The target is a sigma 54 modulation protein / S30EA ribosomal protein from Stenotrophomonas, and the sequence used may represent one domain of it. The binding site comprises one face of a helix, a neighbouring strand and part of the loop between them.

Target sequence: MSTSRLPRIVGFDVPRLHQQVDATADEAITALLDQAPDEQWTGRFLQHCATLASQLSLAEVRVEGTRIAFHGSIADARALADAVIALVNRLNDQLMQEGNQLAGEE

The binder is a 126-residue nanobody (VHH) with this starting sequence: QVQLVESGGGLVQAGGSLRLSCAVSGRTYSVVDMGWFRQAPGKEREFVATIRLSDGSTLYADSVKGRFTISRDTAKNMVFLQMNSLKIEDTALYYCAVMVYLRFGLSSRPEDYDYWGQGTQVTVSS

A model of the two together, with the target as the first chain:
């Protein structure tokens, strides 16, 4: 199907970019999407995030509307943002590939 | 919205076995973790076991390790609890619960779970 339903990252909200992050504080870095993802996208994204959990020191990831909130002891916001961008791009490529296969079979 | 229905409870003698099932319906793509909790009369709800659906990783309460096994059937949207070597103290109402967000550690805390079933009674007699 078309790529118009696949969300893209349009930015990040990092309100304390210049401040030192406390390892015990509830920190939130938010990825901003151009559209709200559907349920299948959300499930796949969260599954992929689970494979990164220990390396990014994240406590919680929640998808709500056009926002993905990352909470935890985030020591390197730039590294998290880069990893999230790469993850979303890879997920969207996989879904496009799957959609093209289904369209070809129709 | 997610709906949960437990089944498989009943009366069993100590040393016996039961297998509980939890069927999940509704917005099932959002379910990340599924767990079992239990509550005996006059006691607080107690963690039993949980499983991460994506990779099958599990966490068990110490009181059930080696006796209980949690498993999943993602094709049927079901989770099971195989309970072996049952003891009188295992008597309780058993609840299925699900988490629809990603917590990177598996959780034994009831407050971290979003949706709950009605429960199925397990009674272990001597």
């Amino acid at each position: 199907m078309s790529t118009s339903r696949l969300p893209r990252i349009v930015g990040f909200d990092v309100p304390r970019l210049h401040q030192q992050v406390d390892a015990t504080a509830d920190e939130a870095i938010t990825a901003l999407l151009d559209q709200a993802p559907d349920e299948q996208w959300t499930g796949r994204f969260l599954q992929h995030c689970a494979t990164l959990a220990s390396q990014l020191s994240l406590a919680e990831v929640r998808v709500e509307g056009t926002r993905i909130a990352f909470h935890g002891s985030i020591a390197d916001a730039r590294a998290l943002a880069d990893a999230v961008i790469a993850l979303v791009n890879r997920l969207n490529d996989q879904l496009m590939q799957e959609g093209n296969q289904l369209a070809g079979e129709e | 919205q997610v709906q949960l229905v437990e089944s498989g409870g009943g009366l069993v003698q100590a040393g016996g076995s039961l297998r509980l099932s939890c069927a999940v319906s509704g917005r099932t793509y959002s379910v990340v973790d599924m767990g079992w909790f239990r509550q005996a009369p006059g006691k607080e709800r107690e963690f039993v076991a949980t499983i991460r659906l994506s990779d099958g990783s599990t966490l068990y309460a110490d009181s059930v390790k080696g006796r209980f096994t949690i498993s999943r059937d993602t094709a049927k949207n079901m989770v099971f609890l195989q309970m072996n070597s049952l003891k009188i103290e295992d008597t309780a109402l058993y609840y299925c619960a699900v988490m629809v967000y990603l917590r990177f550690g598996l959780s034994s805390r009831p407050e971290d779970y979003d949706y709950w079933g009605q429960g199925t009674q397990v009674t272990v007699s001597s």

Residues are numbered sequentially along each chain, not by an antibody convention. All structures and binding outcomes described here are computed, and none is measured.

At the start, the binder's CDR1 loop meets target Glu39 and Gln40, and CDR2 meets Gln47 further along the helix. CDR3 lies between that helix and the target strand running from Ala59 to Arg62. Each mutant is made from, and compared with, the best design so far, called the working design.

## Mutant 1: Y101M

In the Y101M mutant, the binder's predicted hold on the target is weaker. Tyr101 in CDR3 packs against Glu60 and Arg62 of the target strand, whereas the methionine version cannot be placed reliably. A flexible thioether may be a poor substitute for a flat, polar-tipped ring beside these charged residues.

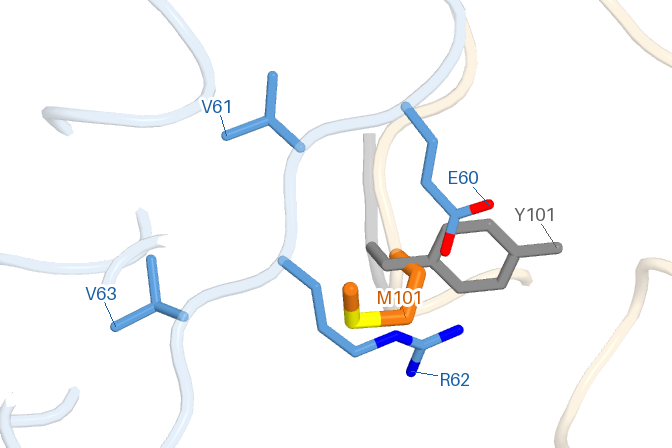
Y101M overlaid on the earlier design's pose, with the old side chain in gray, the new one in orange and target Glu60, Val61, Arg62 and Val63 in blue. Only one of the repeated predictions is pictured each time, with dashes for its possible hydrogen bonds; the text goes by what most predictions agree on, which may be fewer bonds.

## Mutant 2: Y101R and F104I

Together, Y101R and F104I are predicted to impair binding. Before mutation, binder Tyr101 rests on target Glu60 and Arg62. Binder Phe104 spans target Cys49, Ala50, Ala53 and Leu58 through Val61, and its backbone hydrogen-bonds to that of Ala59. No dependable binding arrangement emerges for the mutant, and the loss cannot be assigned to either mutation alone.

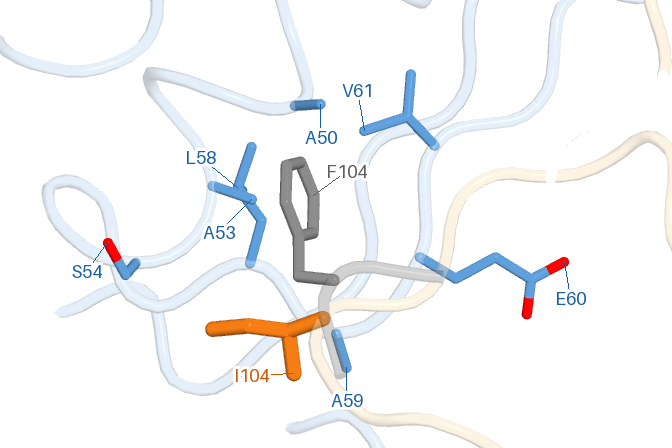
F104I near target Ala50, Ala53 and Leu58 through Val61.

## Mutant 3: S30K

Judged against the working design, the S30K mutant's modelled hold is looser. Ser30 in CDR1 only grazes target Glu39. Although lysine could in principle pair with that acid, the mutant's position on the target is uncertain, so the longer side chain may be hard to accommodate.

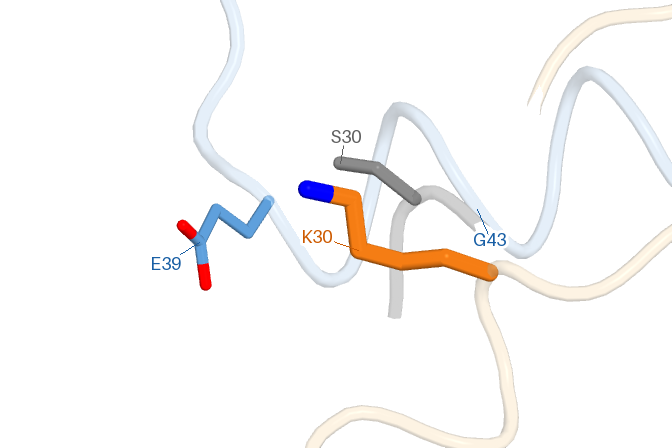
S30K with target Glu39 and Gly43.

## Mutant 4: Y29G

The predicted affinity with Y29G roughly equals that of the working design, which is retained. Tyr29 in CDR1 lies against target Glu39 and Gln40 and hydrogen-bonds to Glu39 through its backbone. Glycine only brushes Glu39 and Gly43. The contacts do not explain why this loss costs so little.

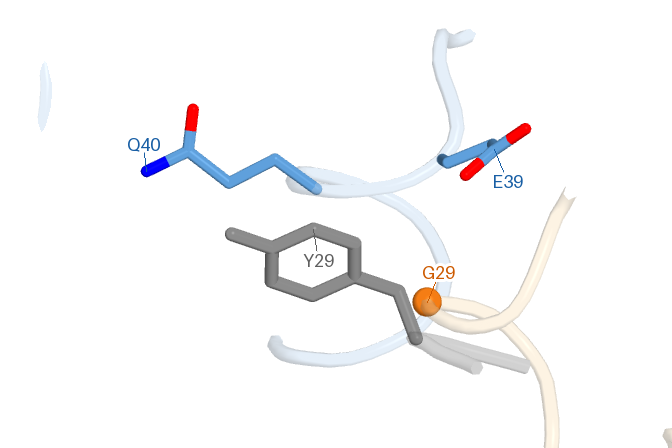
Y29G beside target Glu39 and Gln40.

## Mutant 5: S54L and R103S

Per the model, binding after S54L and R103S moves downward. Ser54 in CDR2 sits against target Gln47, while Arg103 in CDR3 makes only glancing contact with target Ala59 and Glu60. The double mutant has no well-defined placement, and it is unclear whether the added hydrophobic bulk, the lost positive charge or both are responsible.

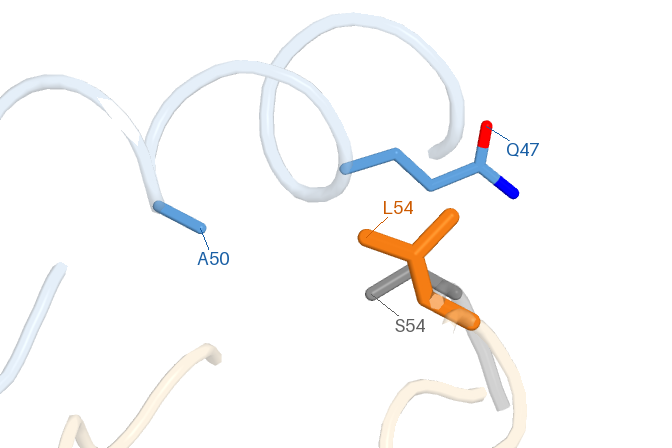
S54L with target Gln47 and Ala50.

## Mutant 6: S54Q

In the S54Q mutant, the computed hold on the target is essentially unchanged. Glutamine keeps serine's packing against target Gln47 and adds a hydrogen bond to that residue's backbone. The cost of ordering a longer, flexible side chain may offset the new bond. The starting sequence remains the working design.

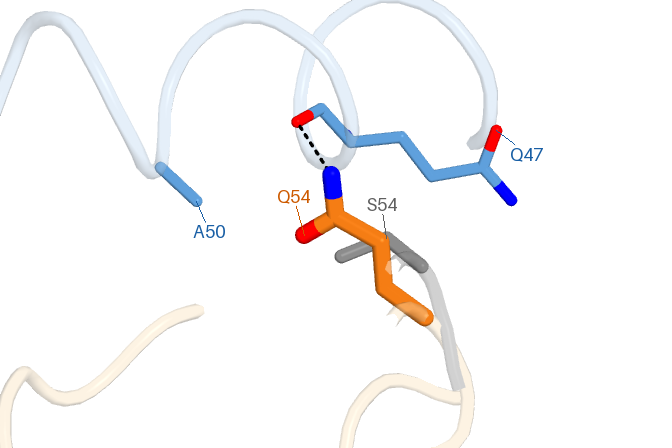
S54Q beside target Gln47 and Ala50.

## Mutant 7: Y101R and F104E

The combination of Y101R and F104E is expected to impair binding. It removes the binder rings that cover target Glu60 and Arg62 and the surface between helix and strand, and it yields no trustworthy complex. Glutamate plausibly suits neither that largely nonpolar surface nor nearby Glu60, but its effect is not separated from that of Y101R.

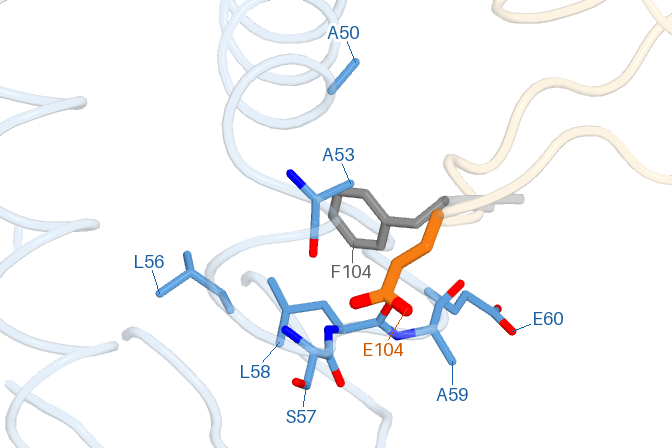
F104E overlaid on the earlier design's pose, near target Ala50, Ala53, Leu58, Ala59 and Glu60.

## Mutant 8: S54H

Compared with the working design, the S54H mutant has a firmer predicted hold, and the mutation is carried forward. Histidine packs against target Gln47, as serine does, so the gain involves no new partner for this residue. A compact polar ring may offer more surface than serine with less flexibility than glutamine.

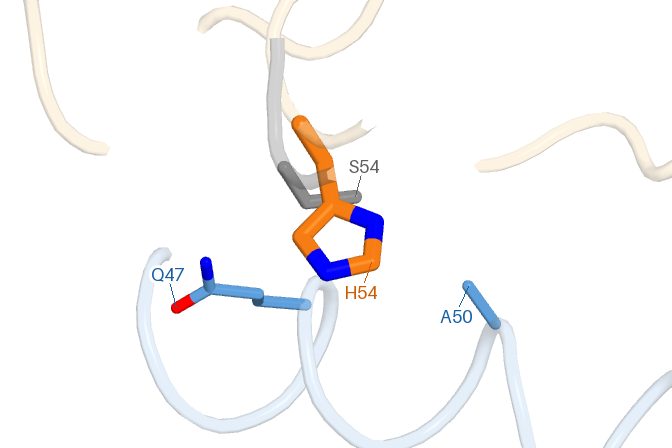
S54H next to target Gln47 and Ala50.

## Mutant 9: L102F

The computed affinity with L102F trails far behind that of the working design. Leu102 in CDR3 nestles against target Cys49, Ala50 and Val61 and forms a main-chain hydrogen bond with Val61. With phenylalanine, the binder cannot be positioned with confidence, suggesting that this hydrophobic niche does not accept a larger, rigid ring.

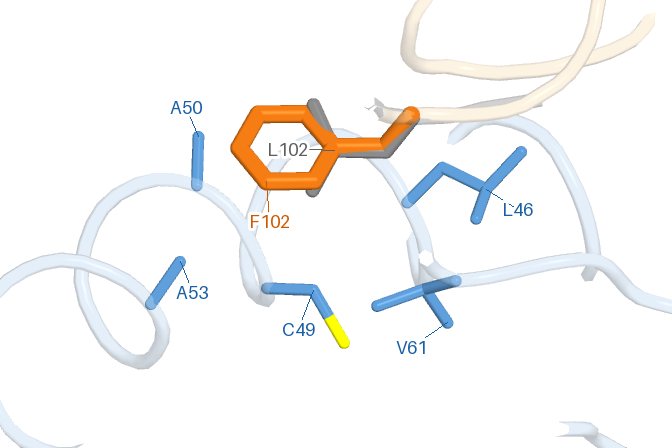
L102F overlaid on the earlier design's pose, among target Leu46, Cys49, Ala50, Ala53 and Val61.

## Mutant 10: S30G

Modelled binding falls sharply after S30G. In the working design, binder Ser30 lightly touches target Glu39, Thr42 and Leu46, and the glycine mutant has no reliable placement. Such slight contacts hardly account for the loss. Serine may instead support a CDR1 shape that neither glycine nor lysine preserves.

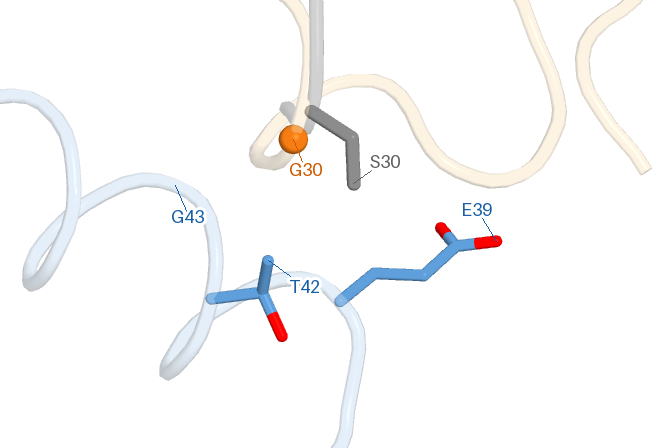
S30G with target Glu39, Thr42 and Gly43.

## Mutant 11: G26H

In the G26H mutant, the predicted hold is about the same, and the mutation is not adopted. Gly26 in CDR1 skims target Glu39, while histidine makes no persistent contact. Glu39 also loses its packing with binder Arg27 and its hydrogen bonds to the backbones of binder Thr28 and Tyr29, which suggests that these interactions contribute little.

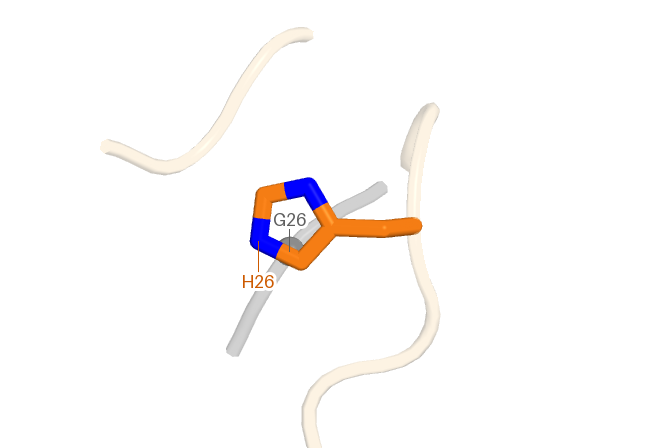
G26H, with no target residue near enough to be drawn.

## Mutant 12: Y101F

Y101F is predicted to impair binding severely. Phenylalanine retains the ring that binder Tyr101 lays against target Glu60 and Arg62, yet no convincing complex results. Because only the hydroxyl is removed, that group appears important in these charged surroundings, although the modelled contacts show no specific hydrogen bond for it.

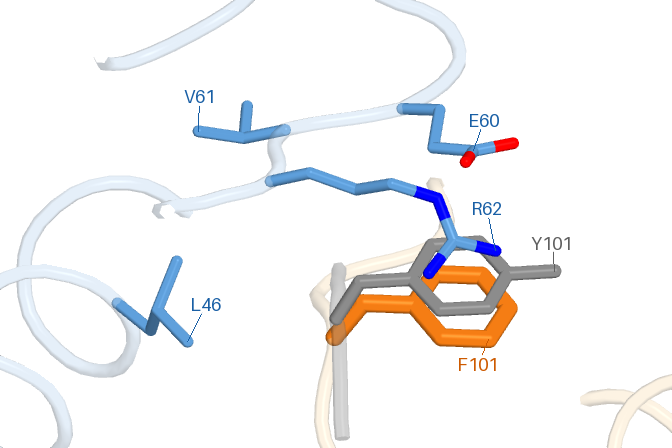
Y101F near target Leu46, Glu60, Val61 and Arg62.

## Mutant 13: R103K and F104V

Judged against the working design, the mutant carrying R103K and F104V has a firmer computed hold, and both mutations are kept alongside S54H. Binder Arg103 by now packs against target Glu60 and forms a salt bridge with it, and lysine preserves the bridge.

Binder Val104 keeps the backbone hydrogen bond and packing with target Ala59 but gives up phenylalanine's contacts with Cys49, Ala50, Ala53, Leu58 and Val61. Reduced contact does not explain a gain. Valine's preference for extended backbones may help CDR3 pair with the strand, but neither mutation is tested alone.

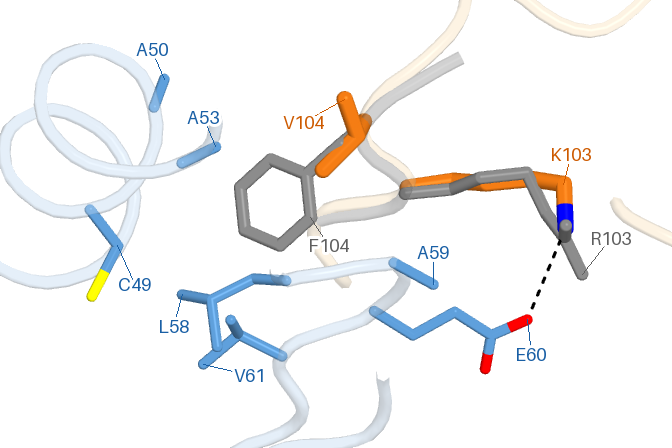
R103K and F104V with target Cys49, Ala50, Ala53 and Leu58 through Val61.

## Mutant 14: T28P

The predicted affinity conferred by T28P exceeds that of the working design, and the mutation is adopted. At this stage Thr28 in CDR1 has no stable target contact. Proline just reaches target Glu39, while binder Arg27 stops packing against that residue. The benefit may therefore come from a stiffer loop rather than from direct contact.

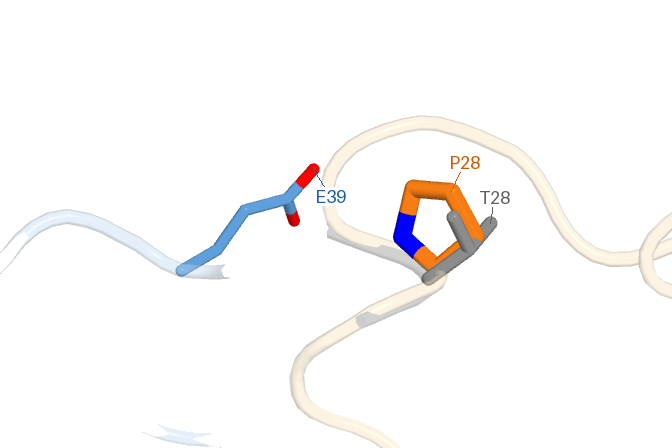
T28P beside target Glu39.

## Mutant 15: L102G

Per the model, binding after L102G moves steeply downward. Glycine removes the binder side chain that fits against target Cys49, Ala50 and Val61, leaving the binding mode unresolved. It probably vacates the hydrophobic niche and may also loosen the backbone that pairs with Val61.

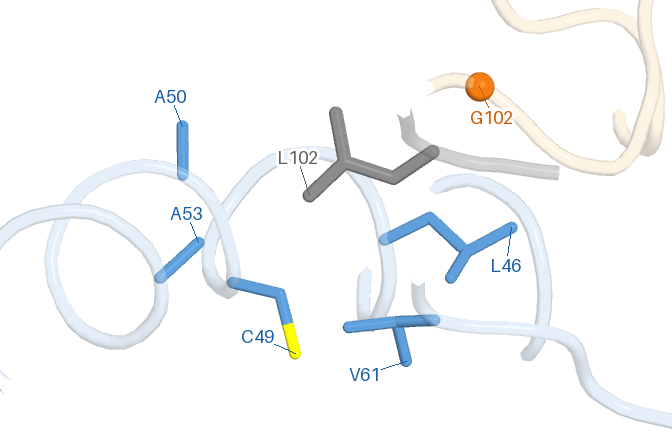
L102G overlaid on the earlier design's pose, with target Leu46, Cys49, Ala50, Ala53 and Val61.

## Mutant 16: Y101N

In the Y101N mutant, the binder's modelled hold is much weaker. Tyrosine's packing against target Glu60 and Arg62 gives way to an uncertain arrangement. Asparagine is polar but short and not aromatic, so polarity alone seems no more sufficient here than the ring alone.

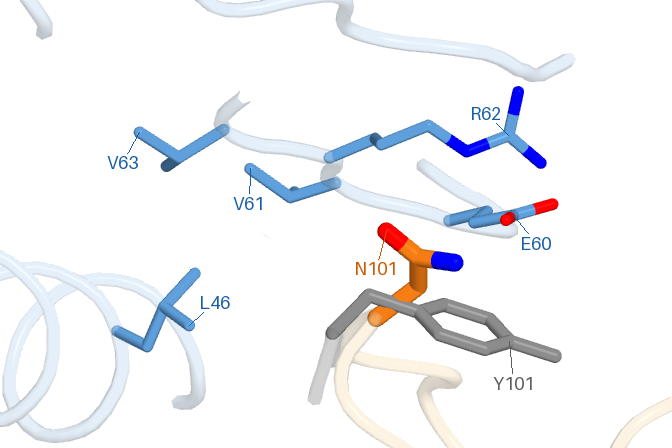
Y101N near target Leu46 and Glu60 through Val63.

## Mutant 17: Y29L

Y29L is expected to weaken binding greatly. Binder Tyr29 leans on target Glu39 and Gln40, and the leucine mutant finds no clear position on the target. Since glycine is tolerated in an earlier background, loss of the ring is an incomplete explanation. A branched nonpolar group may fit this polar patch poorly, or the intervening mutations may have made the position more sensitive.

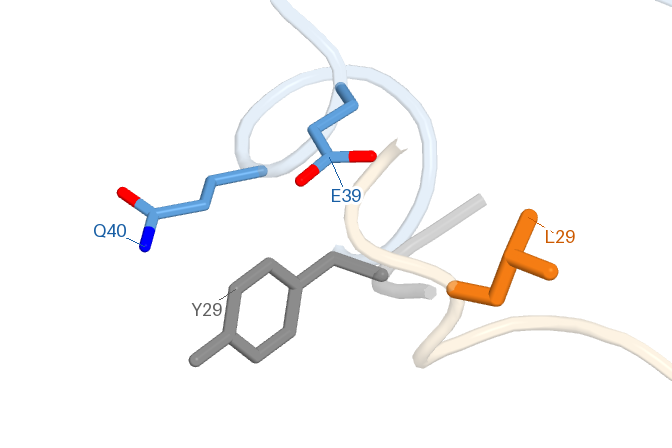
Y29L overlaid on the earlier design's pose, beside target Glu39 and Gln40.

## Mutant 18: L102T

Relative to the working design, the L102T mutant's predicted hold is far looser. Threonine keeps the main-chain bond to target Val61 and the contact with Ala50, and it adds a hydrogen bond to the backbone of target Leu46. However, packing against Cys49 and Val61 disappears, as does that of binder Lys103 against target Glu60. The new polar bond apparently cannot replace leucine's hydrophobic fit.

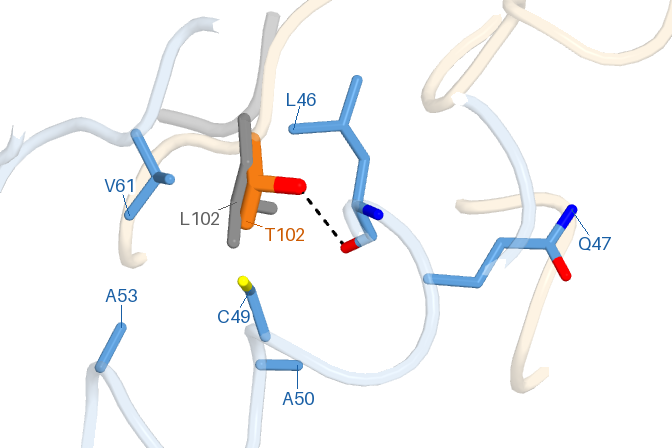
L102T among target Leu46, Gln47, Cys49, Ala50, Ala53 and Val61.

## Mutant 19: R27K and Y101W

The computed affinity with R27K and Y101W falls far short of that of the working design. Binder Lys27 packs against target Glu39, which arginine only grazes, and binder Trp101 still covers target Glu60 and Arg62. Elsewhere, binder Lys103 loses its packing and salt bridge with Glu60, and binder Asp114 loses its salt bridge with Arg62. The larger indole may displace these charge pairs, although the two mutations are not tested separately.

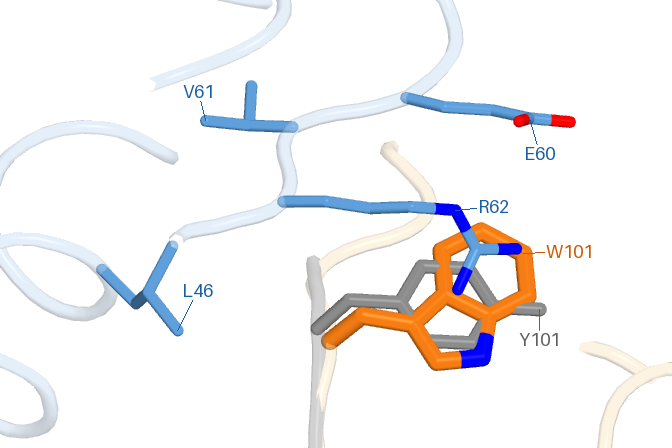
Y101W with target Leu46, Glu60, Val61 and Arg62.

## Final design and target preferences

The best design carries T28P, S54H, R103K and F104V. It is predicted to bind far better than the starting nanobody, with moderate confidence in the modelled interface.

Final sequence: QVQLVESGGGLVQAGGSLRLSCAVSGRPYSVVDMGWFRQAPGKEREFVATIRLHDGSTLYADSVKGRFTISRDTAKNMVFLQMNSLKIEDTALYYCAVMVYLKVGLSSRPEDYDYWGQGTQVTVSS

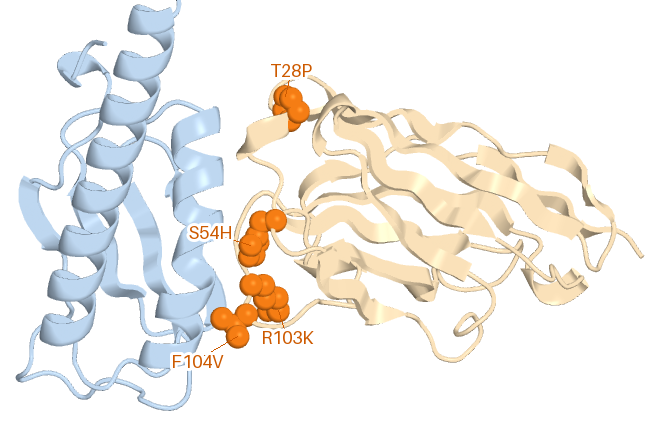
The final complex, with the target in pale blue, the binder in pale orange and side chains that differ from the start as orange spheres.

The predictions favor an interface carried by CDR3, with the backbones of binder residues 102 and 104 bonded to target Val61 and Ala59. Binder position 101 calls for tyrosine against target Glu60 and Arg62, and position 102 for leucine against Cys49, Ala50 and Val61. Around them, binder Lys103 and Asp114 supply charges complementary to Glu60 and Arg62. Position 104 needs no aromatic ring, since valine serves when paired with Lys103.

Along the target helix, the predictions favor histidine at binder position 54 against Gln47, proline at 28 and serine at 30. Binder Tyr29 covers target Glu39 and Gln40, and the untested binder Val32 rests on target Leu46. The changes to avoid are replacing Tyr101, even with phenylalanine, making position 102 aromatic, tiny or polar, placing leucine at 29, and placing lysine or glycine at 30.